# Mutating a minibinder against ribosomal silencing factor RsfS

Target, RsfS from a Chloroflexota bacterium: MNTETELKEDSGLQSANLAYEIADDIQAENIARFNISTDCFYTDFAVIMTSQSSTHSRAICEQIESTLKSKGTKLHHKEGDHKSGWILLDYHDLVIHIFDKEARDFYEIEHVWPNRIQIGPITL

Starting minibinder, 67 residues: NPFNSDGILRALVEKMIKAIEKEIRAGNKKLARKYIEQSLDFLEYMAKFIPLAKELLEEIKEKYKDV

This is the structural model for those sequences.
């Protein structure tokens, strides 16, 4: 009997929750998780957060990528880098957006999904 | 553009096109049209901030005009 196998099937939501916890542990701000599957046909979940600096963005990306990889979740595509103010991590059924504060406030990207369903609280 | 917005837009549009093409190949034209409309809505929002979004919007319209 092996319950680990049964627990691996919900990878998109599981990865979103893990990314949320990782980002919170290293003090990313305003971390939000959404089910966007009703408004978005190319993915199911979005995690959106604000970094405090370019160095912080790098640390967030490295920790999320390393931890998800150790859990068997492979990054499909990354766009942007720590200097860019907006980084996308694409995990197929999950997309992660990491903004600096200026970019977060400028785009308000979550508004492209008017029927998004918030998963749990947004951090401070 | 200090936010690398062009690269991110192109990456997201590529995901959209792959999903649209998948449905076209499967013969699901009604669903493909819905995805095309959702893609145009997204790009119309982003065009308020990113000039490239307007170009991509016109490209999607032309690419799928017969679907």
């Amino acid at each position: 009997m092996n319950t680990e196998t049964e627990l691996k099937e919900d990878s998109g939501l599981q990865s979103a929750n893990l990314a949320y916890e990782i980002a919170d542990d290293i003090q990313a701000e305003n971390i939000a998780r959404f089910n966007i599957s009703t408004d978005c046909f190319y993915t199911d979940f979005a995690v959106i957060m604000t970094s405090q600096s370019s160095t912080h963005s790098r640390a967030i990306c490295e920790q999320i990528e390393s931890t998800l990889k150790s859990k068997g979740t492979k990054l499909h595509h990354k766009e942007g880098d720590h200097k860019s103010g907006w980084i996308l991590l694409d995990y197929h059924d999950l997309v992660i957006h990491i903004f600096d504060k200026e970019a977060r406030d400028f785009y308000e990207i979550e508004h492209v999904w008017p029927n998004r369903i918030q998963i749990g609280p947004i951090t401070l | 553009n200090p936010f690398n917005s062009d690269g991110i837009l192109r990456a997201l549009v590529e995901k959209m096109i792959k999903a649209i093409e998948k449905e076209i190949r499967a013969g699901n034209k009604k669903l493909a049209r819905k995805y095309i409309e959702q893609s145009l809505d997204f790009l119309e929002y982003m065009a308020k901030f990113i000039p490239l979004a307007k170009e991509l919007l016109e490209e999607i319209k032309e690419k799928y005009k017969d679907v």

The site on RsfS was rich in aromatic and other hydrophobic side chains. The binder's first helix lay across target W86 and L88 and reached a loop carrying target F41 and Y42, with the acidic target residues E79 and D90 alongside. Its second helix ran from target F41 to the stretch between target F106 and V112.

All structures here were predicted, and each verdict on binding came from scoring the modelled interface, with nothing measured. Every mutation was made in the binder, on the best design so far, called the current lead.

## Round 1: A19L and Y35L

Binder A19 in the first helix and Y35 in the second both rested against target F41, and both became leucine. Predicted binding was greatly reduced, so the starting design remained the lead.

Both leucines touched target F41, and L19 also reached target Y42, but binder Q38 lost its hydrogen bond to the backbone of target D39. Extra bulk at position 19 or the missing ring at 35 may have disturbed the fit around this loop.

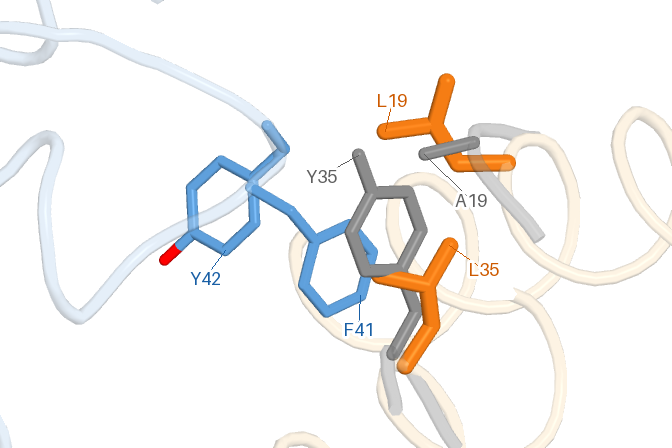
A19L and Y35L beside target F41 and Y42, with old side chains in gray, new ones in orange and target residues in blue. Each close-up shows one of several predicted models, with close polar atoms joined by dashes; some don't hold up in repeat predictions, and the text doesn't count them.

## Round 2: L12M and K15S

In the first helix, L12 contacted target Y42 and L88, while K15 lay against target Y42 and formed a salt bridge with target D90. With methionine and serine in their places, predicted binding was essentially unchanged, and neither was kept.

M12 touched target W86 instead, and S15 kept only the contact with target Y42. The salt bridge thus appeared dispensable, as exposed ion pairs often are, unless methionine compensated for its loss.

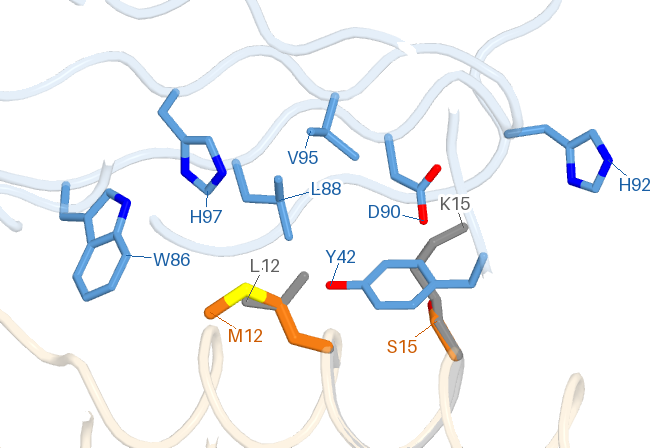
K15S and L12M with target Y42, W86, L88 and D90.

## Round 3: I8V and F49L

I8 in the first helix sat against target E79, W86, I87 and L88, and F49 in the second met target F106 and Y107. Each received a smaller hydrophobic side chain. The variant was predicted to bind more tightly and became the current lead.

V8 kept all of those partners except target I87, and L49 still met both target rings. Binder S5 gained a hydrogen bond to target Y107, while binder M46 lost contact with target W86 and Y107. Smaller side chains may have let the helices settle differently, though neither mutation could be credited alone.

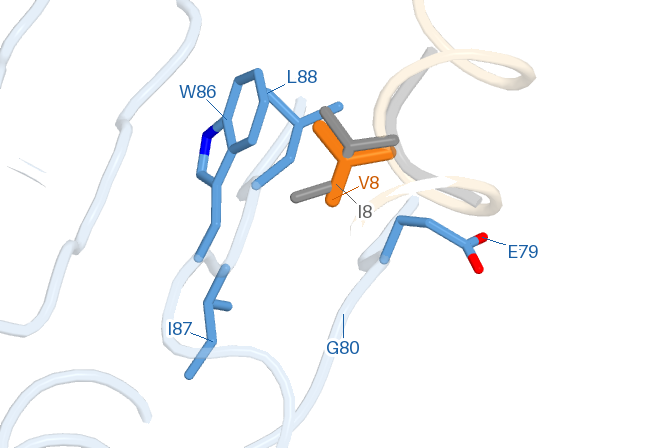
I8V with target E79, W86, I87 and L88.

## Round 4: I20L and L49P

I20, a first-helix contact of target F41, became leucine, and L49, next to target F106 and Y107, became proline. This pair scored below the current lead and was dropped.

L20 only grazed target F41, whereas P49 retained both partners. Looser packing could account for the decline, as could strain from proline, which lacks the backbone NH used in helical hydrogen bonds.

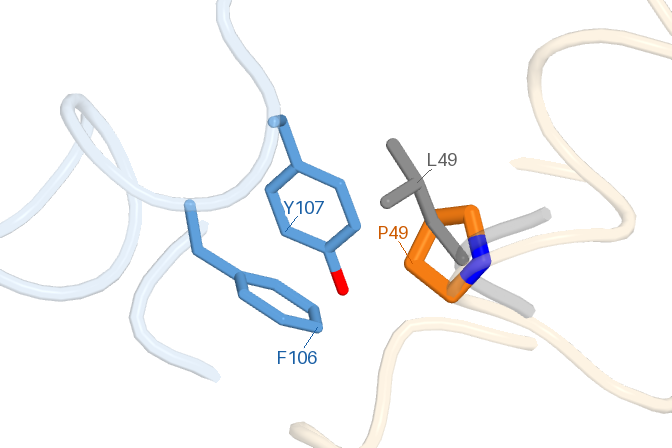
L49P beside target F106 and Y107.

## Round 5: F3W and L12F

F3, in the binder's opening loop, touched target E102, A103, F106 and Y107, and L12 now contacted target Y42, W86 and L88. Both were enlarged. The resulting design was predicted to bind much more weakly and was discarded.

W3 added a contact with target G85 and a hydrogen bond to target D100. F12 traded target W86 for H97, and binder A11 lost touch with target E79. The larger rings may have displaced the first helix at a cost that the new contacts could not repay.

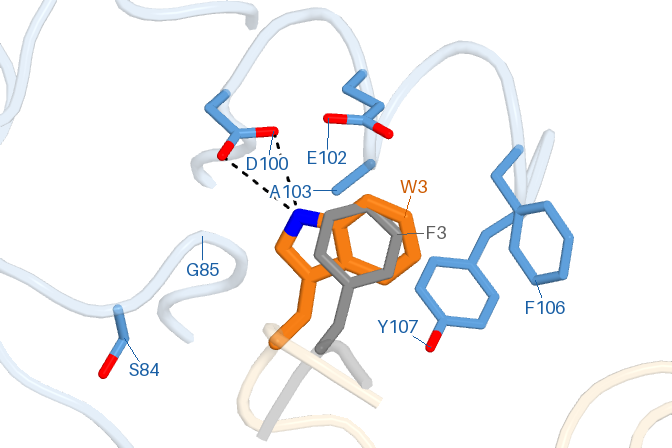
F3W among target G85, D100, E102, A103, F106 and Y107.

## Round 6: Q38F and F42Y

In the second helix, Q38 leaned on target F41 and hydrogen-bonded to the backbone of target D39, while binder F42 touched target V112. With phenylalanine at 38 and tyrosine at 42, the design scored far below the current lead, which stayed in place.

Binder F38 lay against target D39, C40 and F41 without the hydrogen bond. Binder Y42 still met target V112, and binder M46 regained target W86. A rigid ring may have crowded the target loop, or the added hydroxyl may have been poorly suited to nonpolar surroundings.

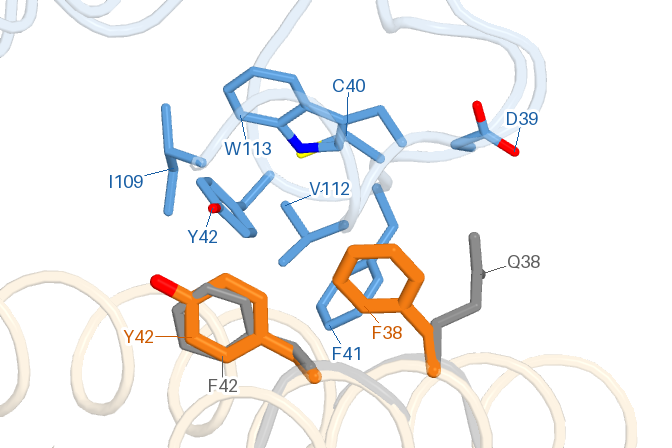
Q38F and F42Y with target D39, C40, F41 and V112.

## Round 7: S39A and I50M

Binder S39 in the second helix only brushed target F41, and I50 in the following loop contacted target Y107. Changing them to alanine and methionine improved predicted binding, and both mutations were carried forward.

A39 now rested on target F41, and M50 stayed against target Y107. Binder M46 recovered target W86 and Y107 while giving up target I109. Alanine favors helices and suits an aromatic neighbor, and flexible methionine may have eased the packing around target Y107. Either could have supplied the gain.

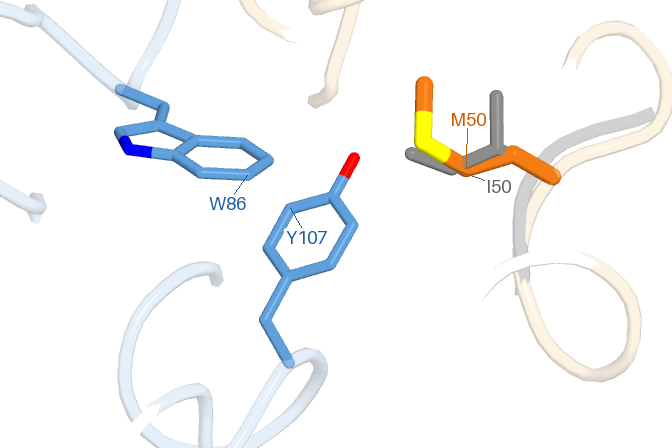
I50M near target W86 and Y107.

## Round 8: L12T and K18R

L12, which spanned target Y42, W86 and L88, became threonine. K18, a first-helix residue that scarcely reached target H76, became arginine. Predicted binding was reduced, and the current lead was retained.

T12 touched only target Y42, and R18 found no lasting partner, although binder M46 regained target I109. Since position 18 had offered little contact, the likelier cause was that short, polar threonine left a hydrophobic patch uncovered.

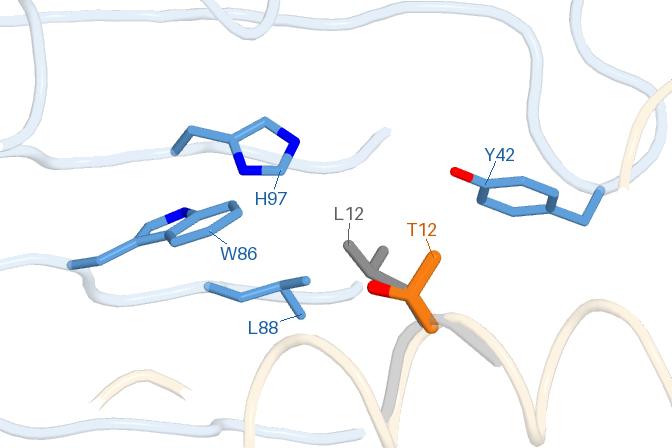
L12T with target Y42, W86, L88 and H97.

## Round 9: K18E and Q38E

Glutamate replaced both K18, on the fringe near target H76, and Q38, which engaged target F41 and the backbone of target D39. The variant scored about level with the current lead and was not adopted.

E18 made no persistent contact. E38 stayed on target F41 but lost the hydrogen bond. That bond therefore seemed inessential, at least in this pairing, where the replacement preserved glutamine's size and shape.

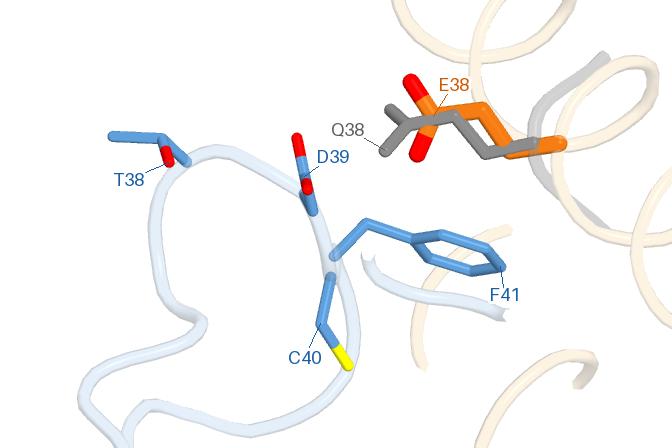
Q38E beside target T38, D39, C40 and F41.

## Round 10: Y45F and L49E

Y45 in the second helix lay against target H111 and V112 and hydrogen-bonded to the backbone of target Y107 and E108. L49 contacted target F106 and Y107. With phenylalanine and glutamate at these positions, the binder was predicted to bind more weakly, and the pair was set aside.

F45 kept its packing but had no hydroxyl for the hydrogen bonds, and E49 retained only target F106. Elsewhere, binder S5, L12 and M46 picked up packing contacts with target Y107, H97 and I109, respectively. The lost bonds, a charge beside aromatic rings, or both probably outweighed those additions.

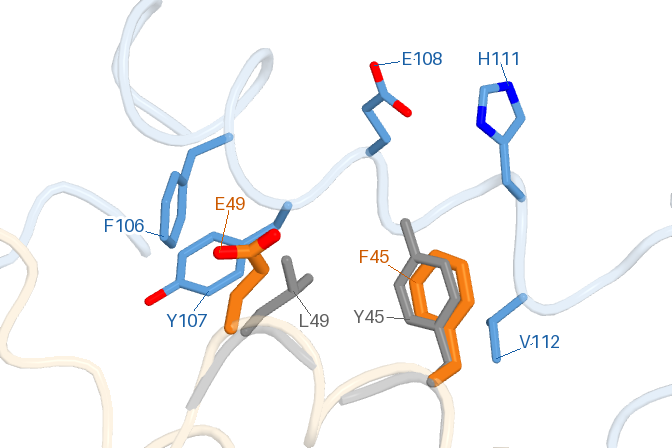
Y45F and L49E with target F106, Y107, E108, H111 and V112.

## Round 11: N4T and Q38L

N4 in the opening loop, in faint contact with target S84, became threonine, and Q38, the partner of target D39 and F41, became leucine. Predicted binding fell sharply, so neither was kept.

T4 had no stable contact, L38 touched target F41 without the hydrogen bond, and binder F3 lost target F106. Branched, nonpolar leucine may have suited the target's loop backbone less well than glutamine or glutamate, or threonine may have shifted the binder's opening loop.

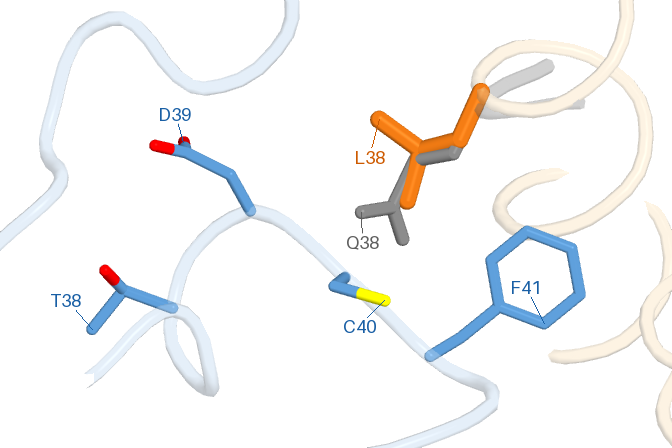
Q38L next to target T38, D39, C40 and F41.

## Round 12: M16V and Q38K

M16 in the first helix contacted target F41 and Y42, on the same loop that Q38 bonded to. They became valine and lysine. The design scored below the current lead and went no further.

V16 still touched both rings, and K38 kept target F41 but not the bond to target D39. Glutamate had lost that bond without an evident penalty, so lysine's length or positive charge was a more plausible problem, as was valine's smaller size and weaker helix preference.

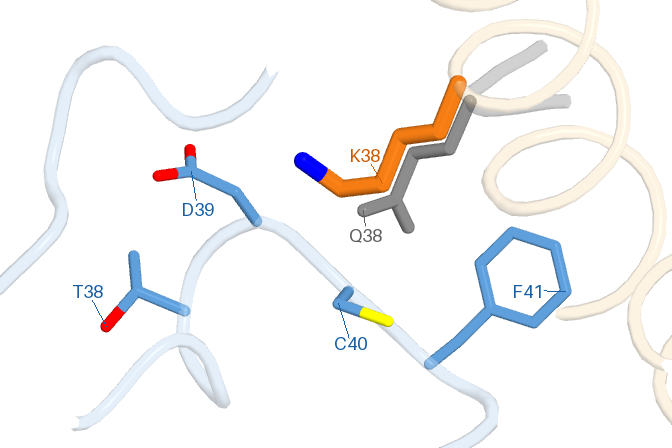
Q38K with target T38, D39, C40 and F41.

## Round 13: L12P and K15R

Proline replaced L12 over target Y42, W86 and L88, and arginine replaced K15 beside target Y42 and D90. Far weaker binding was predicted, and the current lead stood.

P12 reached only target Y42. R15 preserved lysine's packing and salt bridge and added a hydrogen bond to the backbone of target Y42. Binder Q38 also bonded to the backbone of target T38, and binder M46 touched target I109. Proline probably overrode these gains by both removing hydrophobic contact and distorting the first helix.

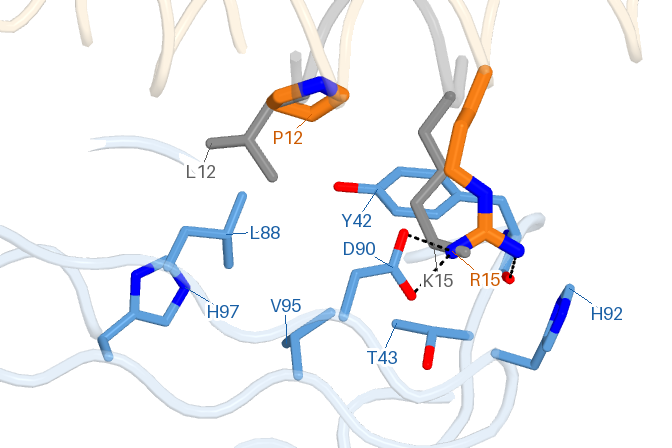
K15R and L12P among target Y42, L88, D90 and H92.

## Round 14: Y35R and A39L

Binder Y35 and A39, both against target F41, became arginine and leucine. Predicted binding stayed about the same, and the mutations were not retained.

R35 still met target F41, while L39 made no consistent contact. Binder F3 gained packing and a backbone-to-backbone hydrogen bond with target G85. Arginine's long, flat-ended side chain may have stood in for the ring, or the gain at F3 may have masked a loss.

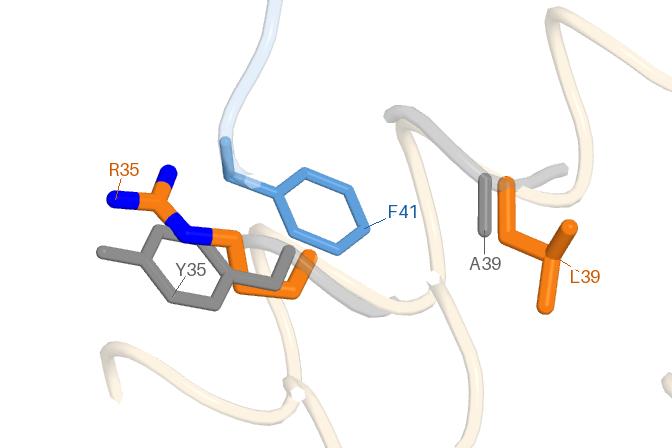
Y35R and A39L around target F41.

## Round 15: N1D and A19V

N1, at the binder's amino terminus, had no regular target partner, and A19 touched target F41. With aspartate and valine there, the design scored above the current lead and replaced it.

V19 contacted both target F41 and Y42, D1 just brushed target Y107, and binder F3 gained the backbone hydrogen bond to target G85. Leucine at 19 had reached the same rings in round 1, but alongside Y35L and with a much poorer result. Compact valine plausibly filled the space without crowding, although a contribution from D1 could not be excluded.

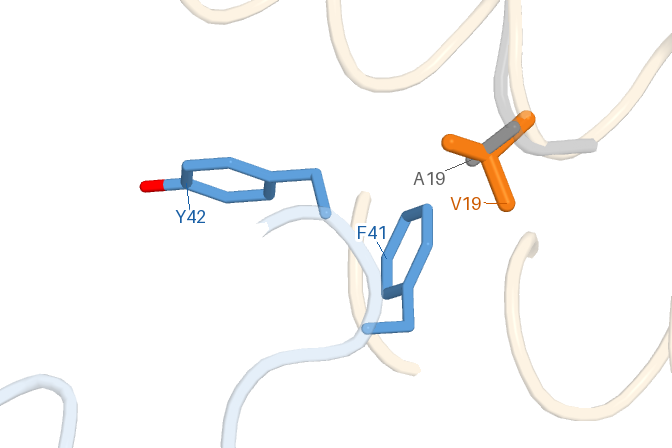
A19V beside target F41 and Y42.

## Round 16: M16F and Y35W

M16, against target F41 and Y42, became phenylalanine, and Y35, against target F41, became tryptophan. The pair reduced predicted binding and was rejected.

Both new rings kept the old partners. Binder Q38 moved its hydrogen bond from the backbone of target D39 to that of target F41, and binder M46 regained target I109. The switch suggested that added bulk had shifted the fit at the loop, but the contacts gave no firm explanation.

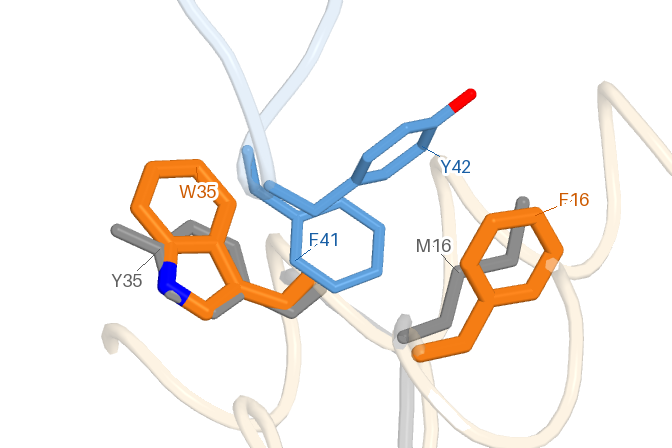
M16F and Y35W with target F41 and Y42.

## The final design

The best design came from round 15 and carried N1D, I8V, A19V, S39A, F49L and I50M. It was predicted to bind much more tightly than the starting minibinder, and its interface was modelled with confidence.

Final sequence: DPFNSDGVLRALVEKMIKVIEKEIRAGNKKLARKYIEQALDFLEYMAKLMPLAKELLEEIKEKYKDV

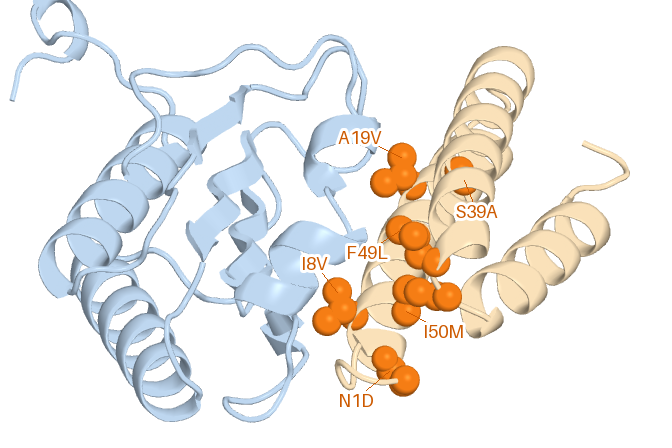
The final complex, with the target in pale blue, the binder in pale orange and side chains that differ from the start as orange spheres.

## What RsfS wants from a binder

The predictions favored close hydrophobic packing with moderately sized side chains. Because mutations came in pairs, preferences at single positions remained inferences.

Target F41 and Y42 were best served by binder M16, V19, I20, Y35 and A39 gathered around them. Binder position 38 favored glutamine or similarly shaped glutamate. Over target W86 and L88, the favored residues were valine at binder position 8 and leucine at 12, where methionine was also tolerated. Binder K15 paired with target D90, though that salt bridge appeared optional.

Around target Y107, the best model placed binder F3, M46, L49 and M50, with F3 also bonded to the backbone of target G85. Binder F42 and Y45 covered target V112, and the Y45 hydroxyl linked to the target backbone.

The predictions disfavored designs with proline in either helix, a short polar residue at binder position 12, bulkier aromatics at 3, 12, 16 or 35, or phenylalanine, leucine or lysine at 38. They also went against paired leucines at 19 and 35, and against removing the Y45 hydroxyl while placing a charge at 49.